# Nanobody designs against Psychromonas protein-disulfide isomerase

The target is protein-disulfide isomerase from Psychromonas.

Target sequence: MSSELYFIYDSHCPWSYAATPLVVALTEAFPEMELHAWHCANYDGGNSVGFNTIKAVERESDVTFSQEYVRFADSPKNSIISANLLTWVATKQSDKFLPVLEALQHEHFVNGNSLGKKIDFNELAEDLKLSIPNKVFKEELSKDAMFVQSEISDLQAFMGTAAFPALLLVHNDNAVLLNHAQYIGAPESIVADVQKQLQD

Starting nanobody, numbered sequentially along the chain: EVQLVESGGGLVQAGGSLGLSCSASGLTSPILIMGWYRQAPGKQREFVARILAIRNTKYADTVKGRFTISRDNAKNTVYLQMNSLKPEDTAVYYCSSQDSGFEKYWGQGTLVTVSS

The predicted pose of the binder on its target:
Amino acid sequence: MSSELYFIYDSHCPWSYAATPLVVALTEAFPEMELHAWHCANYDGGNSVGFNTIKAVERESDVTFSQEYVRFADSPKNSIISANLLTWVATKQSDKFLPVLEALQHEHFVNGNSLGKKIDFNELAEDLKLSIPNKVFKEELSKDAMFVQSEISDLQAFMGTAAFPALLLVHNDNAVLLNHAQYIGAPESIVADVQKQLQD
Amino acid sequence: EVQLVESGGGLVQAGGSLGLSCSASGLTSPILIMGWYRQAPGKQREFVARILAIRNTKYADTVKGRFTISRDNAKNTVYLQMNSLKPEDTAVYYCSSQDSGFEKYWGQGTLVTVSS
Repeated sequence: MSSELYFIYDSHCPWSYAATPLVVALTEAFPEMELHAWHCANYDGGNSVGFNTIKAVERESDVTFSQEYVRFADSPKNSIISANLLTWVATKQSDKFLPVLEALQHEHFVNGNSLGKKIDFNELAEDLKLSIPNKVFKEELSKDAMFVQSEISDLQAFMGTAAFPALLLVHNDNAVLLNHAQYIGAPESIVADVQKQLQD
Repeated sequence: EVQLVESGGGLVQAGGSLGLSCSASGLTSPILIMGWYRQAPGKQREFVARILAIRNTKYADTVKGRFTISRDNAKNTVYLQMNSLKPEDTAVYYCSSQDSGFEKYWGQGTLVTVSS
């Protein structure tokens, strides 16, 4: 009841993809813990991921990248529509948030779907049985996604870091910034360490 | 040296209200979390409420709906508005904080007595 996890991420970010299993493990182990998952919309069509980043994530974690995705590692990425969608799901369909995030990441990193334009989401939305409002598919941040950007900026200022992905655990009046790099090679290992934190 | 100073404690009749404040001084880093604990005579210190710099709040079940925590980030001050007070709320109330380096600080406490 008094435990919260803040997850700052981008669904097109390979390190966020590697960190997602940690969030899944924690929410499964601690079902009363509130998840605040905030998409930071880092990719707007002007920047790319790069092959060296993909290699680093493969080396340090168990996540999978398809050849179809890897071939376009240097292509600019656009996560704006994904940010709108995931913010809407987190707000209006919160019980579906992690399944939807995992499905988006699978489509992007494993099936090679760019997820940059409305048409890229048609099959995914049908498969997940989501009645997505049209405002999500604009090529600009929705009002709710823009509000999330201000929340991220405020939290990062007080945490003293703008790095992402970020996992901030808050239990009562105690906060810990969890080092995702320590766990992405064996995600279940985070559960024992967090359980010790919650026994306060 | 970081110091937390509570104020606003006193004697109040059951059903009444009281406002506490706590100011932080000597800071070298921004304050991430501010909160309140309380300790009644012969009992363990218990969590009351906390507020993040982004103003997200949590309350103990025993005070939910009666107490309101707020903060002024510019003044590094946290407030606790206590309404519908009960004799069971009689305790020393302690301010706590955690800075962005995750260092924890405690105040000296302020006594709240609720008479029946």

All structures and outcomes here are computed predictions, and none has been checked by experiment.

## Design 1: Q98E

Q98, in the binder's CDR3, rests against target N174 and A175 and hydrogen-bonds to the A175 backbone. With the replacement Q98E, predicted affinity falls sharply.

No reliable bound structure emerges. Glutamate has nearly the shape of glutamine but cannot donate a hydrogen bond, and it would bring negative charge near target D173; either could account for the loss. The starting sequence remains the working design.

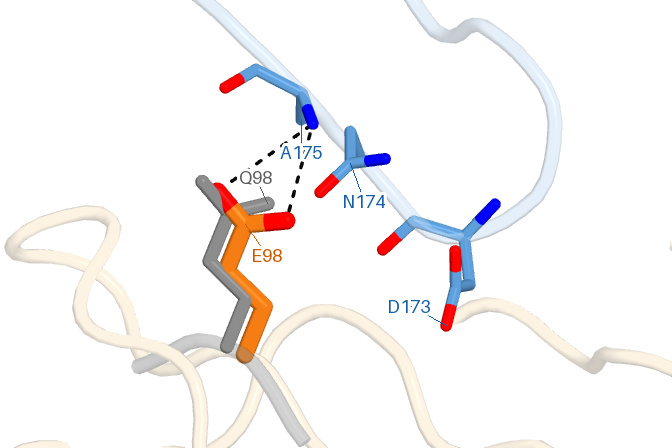
Q98E beside target D173, N174 and A175, with the old side chain in gray, the new one in orange and target residues in blue. Dashes in these pictures mark polar contacts in a single prediction; the text goes by what most predictions agree on, which may be fewer bonds.

## Design 2: Q98V

The same binder glutamine, with its hydrogen bond to the target A175 backbone, now becomes valine. With Q98V installed, the nanobody is expected to be a far inferior binder.

The complex cannot be modelled with confidence, and Q98 stays. Valine adds no charge, so the two replacements together suggest that the reach and hydrogen bonding of the amide matter in themselves.

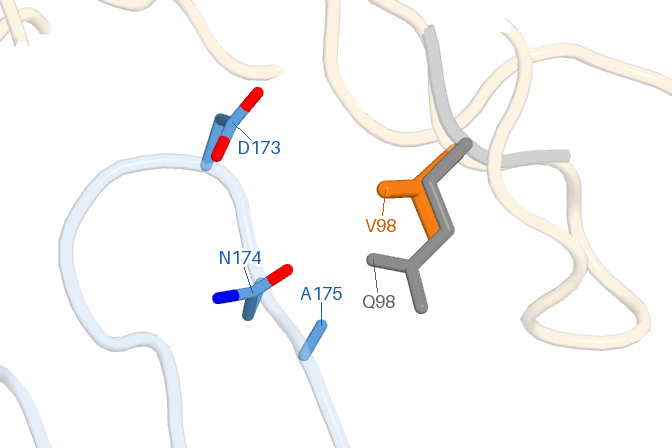
Q98V with target D173, N174 and A175.

## Design 3: K58P

Binder K58, in CDR2, lies against target E4 and forms a salt bridge with target E34. On this prediction, K58P would leave binding about the same.

Proline gives up both contacts and touches target S2. Elsewhere, binder R50 gains a hydrogen bond to the S2 backbone and contact with target V170, while binder I54 reaches target F158. These gains may offset the lost salt bridge, or the bridge may contribute little. The working design keeps K58.

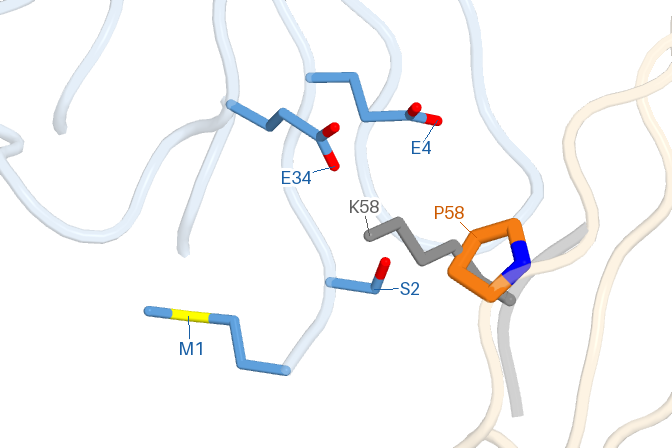
K58P with target M1, S2, E4 and E34.

## Design 4: K104L

K104, in the binder's CDR3, holds target D173 through a salt bridge and a hydrogen bond to its backbone. When K104L is introduced, modelled affinity drops steeply.

The variant has no dependable placement on the target. Leucine can make neither polar interaction, which probably leaves the D173 carboxylate short of a partner. K104 is retained.

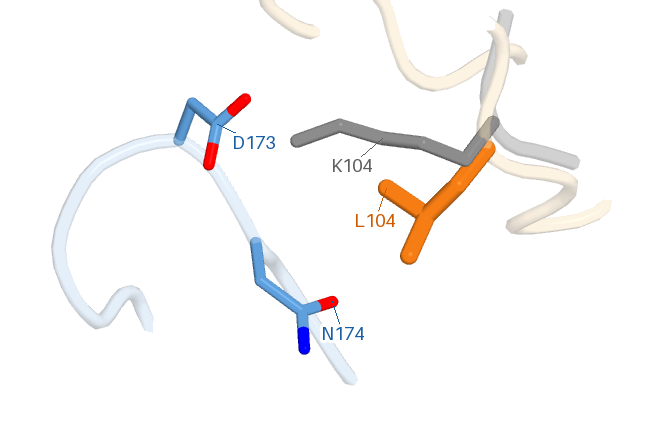
K104L with target D173 and N174.

## Design 5: P30L+N56M

Binder P30, in CDR1, sits against target F158, and binder N56, in CDR2, hydrogen-bonds to target Y6. With P30L+N56M in place, the nanobody is predicted to be a superior binder.

L30 keeps the F158 contact, while M56 loses the hydrogen bond and only grazes target Y6 and H36. Leucine may cover the aromatic ring better than proline, but the contacts show no clear gain, and neither replacement can be credited alone. Both enter the working design.

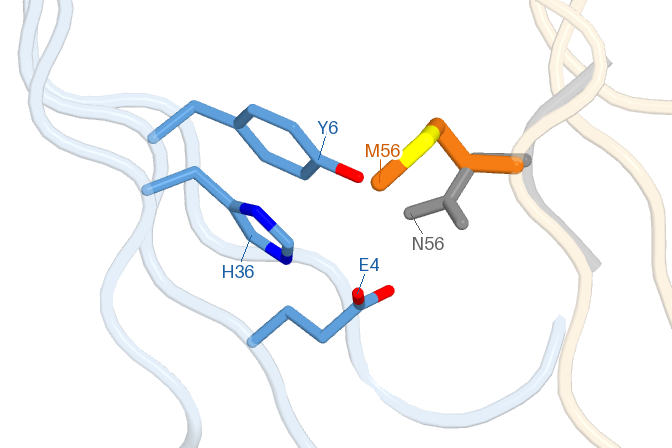
N56M with target E4, Y6 and H36.

## Design 6: S100D

In the working design, CDR3 residue S100 lightly brushes target F158, M159 and G160. By this calculation, S100D would make binding much weaker.

No convincing complex is found. A plausible reason is that aspartate is costly to strip of water beside nonpolar side chains, and the C-terminal end of a helix, as here, tends to disfavor negative charge. S100 stays.

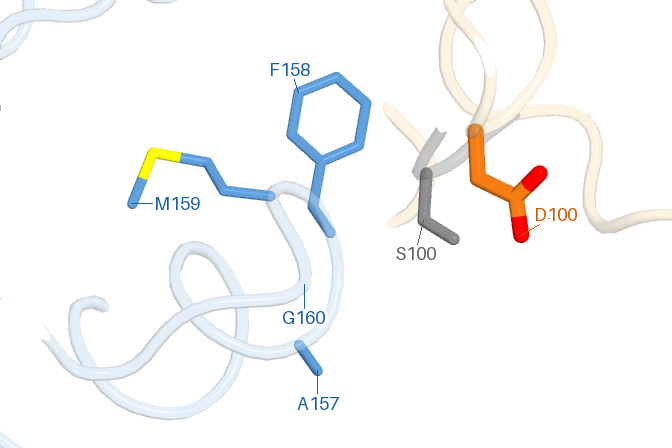
S100D with target A157, F158, M159 and G160.

## Design 7: L30D

The binder's recently added L30 leans on target F158. Changing it through L30D sends predicted affinity far down.

The bound arrangement becomes uncertain. Proline and leucine both offer the phenyl ring a hydrocarbon surface, whereas aspartate offers a short, charged group that likely prefers water. The working design keeps L30.

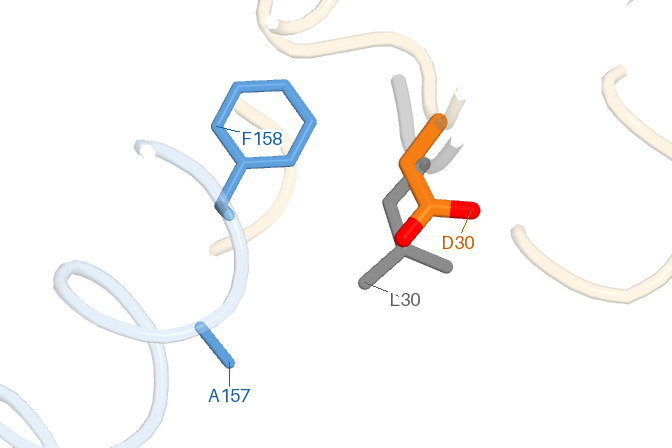
L30D with target A157 and F158.

## Design 8: I31N+K58Q

Binder I31, in CDR1, has only marginal contact with target F158, while binder K58 meets target E4 and pairs with E34. Carrying I31N+K58Q, the nanobody is expected to bind far less well.

There is no trustworthy structure to inspect. The earlier tolerance of K58P casts suspicion on I31N, perhaps through a change in the shape of CDR1, but glutamine is not proline and the effects are not separated. Neither replacement is kept.

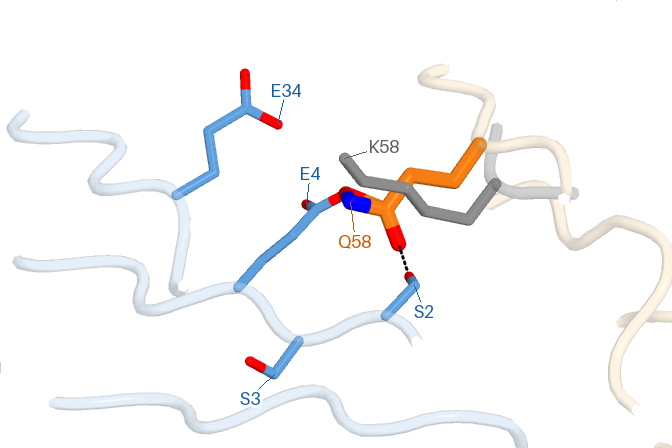
K58Q with target S2, S3, E4 and E34.

## Design 9: I33H

I33, in the binder's CDR1, fits against target D173, N174 and A175, where a loop runs into a strand. The prediction is that I33H would weaken binding greatly.

The nanobody cannot be placed with any assurance. Although this stretch of the target is largely polar, a flat, polar ring may fit it less well than an aliphatic side chain. The working design is unchanged.

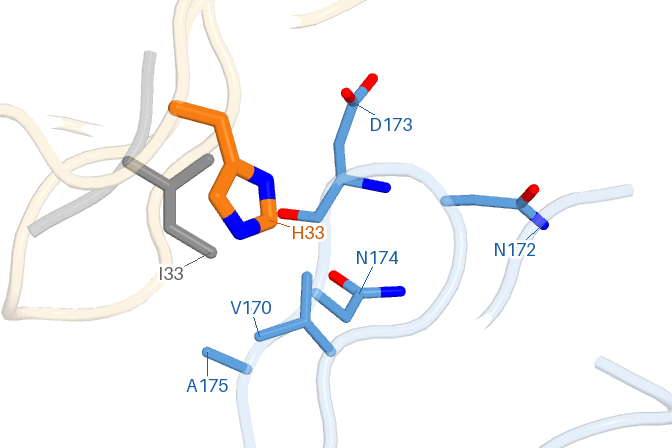
I33H with target V170, N172, D173, N174 and A175.

## Design 10: G101R

Binder G101, in CDR3, makes no consistent contact with the target. When the binder is modified through G101R, its computed affinity rises.

R101 has no lasting target partner either, so the contacts do not explain the result. Added positive charge might suit this acidic site, or losing glycine might stiffen the loop. G101R joins the working design.

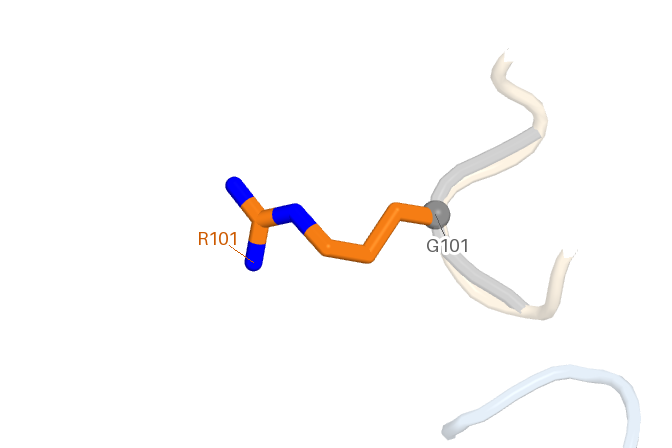
G101R, with no target residue near enough to be drawn.

## Design 11: L32V+S100E

Binder L32, in CDR1, presses on target F158, and binder S100 skims target F158, M159 and G160. With L32V+S100E installed, the nanobody is predicted to be a much poorer binder.

No credible binding mode appears. Valine may be too short to reach F158, and glutamate repeats the negative charge of S100D. Either or both could be responsible, and neither is carried forward.

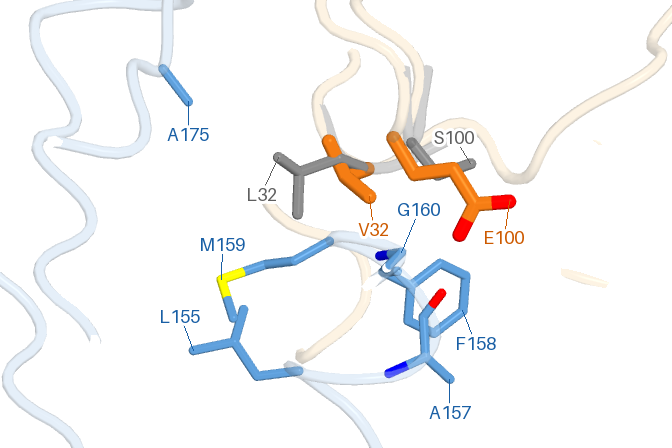
L32V+S100E laid onto the earlier design's pose, with target L155, A157, F158, M159, G160 and A175.

## Design 12: L30F+I33D

Binder L30 contacts target F158, and binder I33 lies along target D173 through A175. As modelled, L30F+I33D would make binding far weaker.

The complex is too uncertain to yield contacts. Repulsion between the new aspartate and target D173 is a reasonable guess, though phenylalanine could also crowd F158. Its effect alone is unknown, and the pair is set aside.

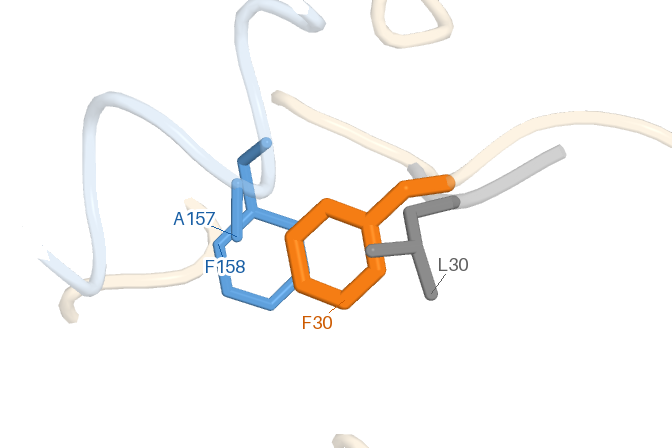
L30F laid onto the earlier design's pose, with target A157 and F158.

## Design 13: I33W

Binder I33, still against target D173, N174 and A175, now becomes tryptophan. With I33W, expected affinity falls a long way.

Again there is no reliable pose. The indole is probably too large for the space, and together with I33H it suggests that rings fit poorly here. The replacement is dropped.

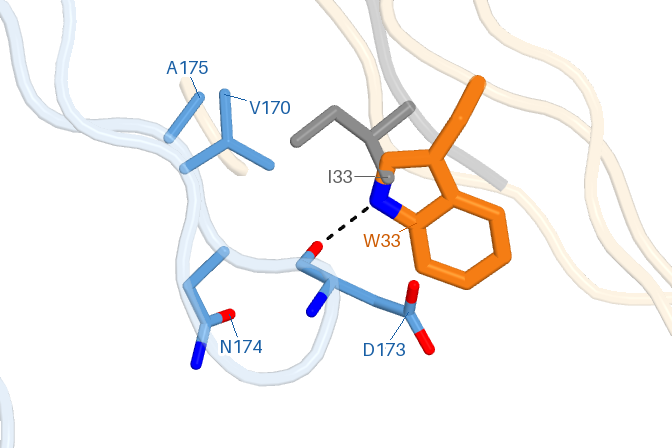
I33W with target V170, D173, N174 and A175.

## Design 14: I33G+R50E

Binder I33 covers target D173 through A175. Binder R50, in CDR2, forms a salt bridge with target E4, hydrogen-bonds to the N172 backbone and lies against N172 and D173. With I33G+R50E, the nanobody is computed to be a far inferior binder.

No well-defined complex results. Glycine removes the side chain at 33, and glutamate reverses a charge next to two target acids. Both look costly, but their shares cannot be told apart, and neither is adopted.

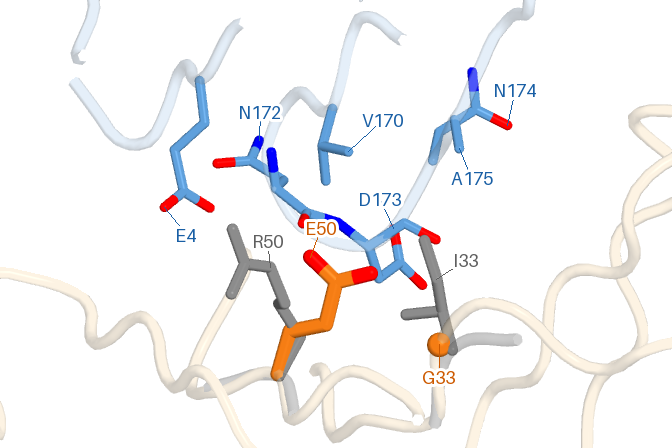
I33G+R50E laid onto the earlier design's pose, with target E4, V170 and N172 through A175.

## Design 15: I33L

Binder I33, touching target D173, N174 and A175, is exchanged for its isomer leucine. On this prediction, I33L would make binding stronger.

L33 keeps D173 and N174 but lets go of A175. Binder framework residue F47 now reaches D173, and binder R50 gains both contact with target V170 and a hydrogen bond to its backbone. Moving the branch point while preserving size and aliphatic character may let these neighbors settle closer. I33L enters the working design.

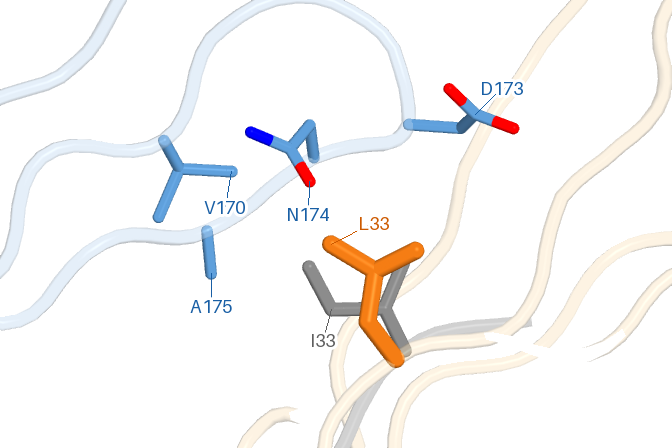
I33L with target V170, D173, N174 and A175.

## Design 16: A53G+R55G

In the binder's CDR2, A53 touches target F158, while R55 has no persistent target contact. When A53G+R55G is introduced, predicted affinity rises.

G53 only just reaches F158, and G55 still lacks a steady partner. However, binder L32 gains contact with target L168, and binder I54 with F158. Glycines on both sides of I54 may let the loop seat it better, although neither replacement is tested alone. Both are kept.

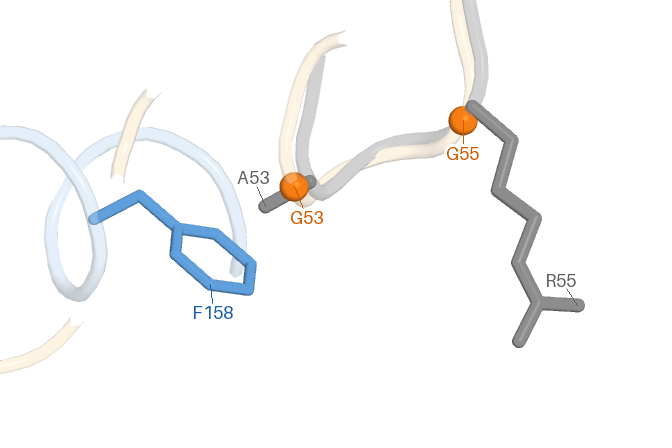
A53G+R55G with target F158.

## The design with P30L+I33L+A53G+R55G+N56M+G101R

Design 16 is the best overall. It is predicted to bind far better than the starting nanobody, and its interface is modelled with confidence.

Final sequence: EVQLVESGGGLVQAGGSLGLSCSASGLTSLILLMGWYRQAPGKQREFVARILGIGMTKYADTVKGRFTISRDNAKNTVYLQMNSLKPEDTAVYYCSSQDSRFEKYWGQGTLVTVSS

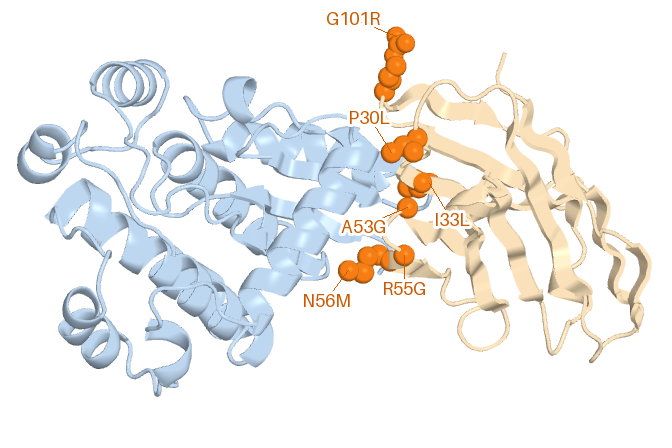
The whole final complex, with the target in pale blue, the binder in pale orange and side chains that differ from the start as orange spheres.

## What this target wants from a binder

The predictions favor positive charges and hydrogen-bond donors around target N172 through A175. Binder K104 and S96 engage D173, Q98 bonds to the A175 backbone, and R50 links the loop to target E4. Single replacements support keeping Q98 and K104, whereas K58 can become proline with little predicted effect. Binder position 33 favors a medium aliphatic side chain, with leucine ahead of isoleucine.

They also favor nonpolar cover for the helix bearing target F158 and the nearby strands. Binder L30, L32 and I54 gather around F158, L52 meets target Y6 and V170, and F102 lies on target L168 and A175 through L177. Binder R101 and the glycine pair at 53 and 55 are favored despite little direct contact.

The predictions argue against acidic residues at binder positions 30, 98 and 100, histidine or tryptophan at 33, and aliphatic replacements that remove the polar bonds of Q98 or K104. Acidic residues at 33 and 50 are also suspect, though they appear only in paired replacements.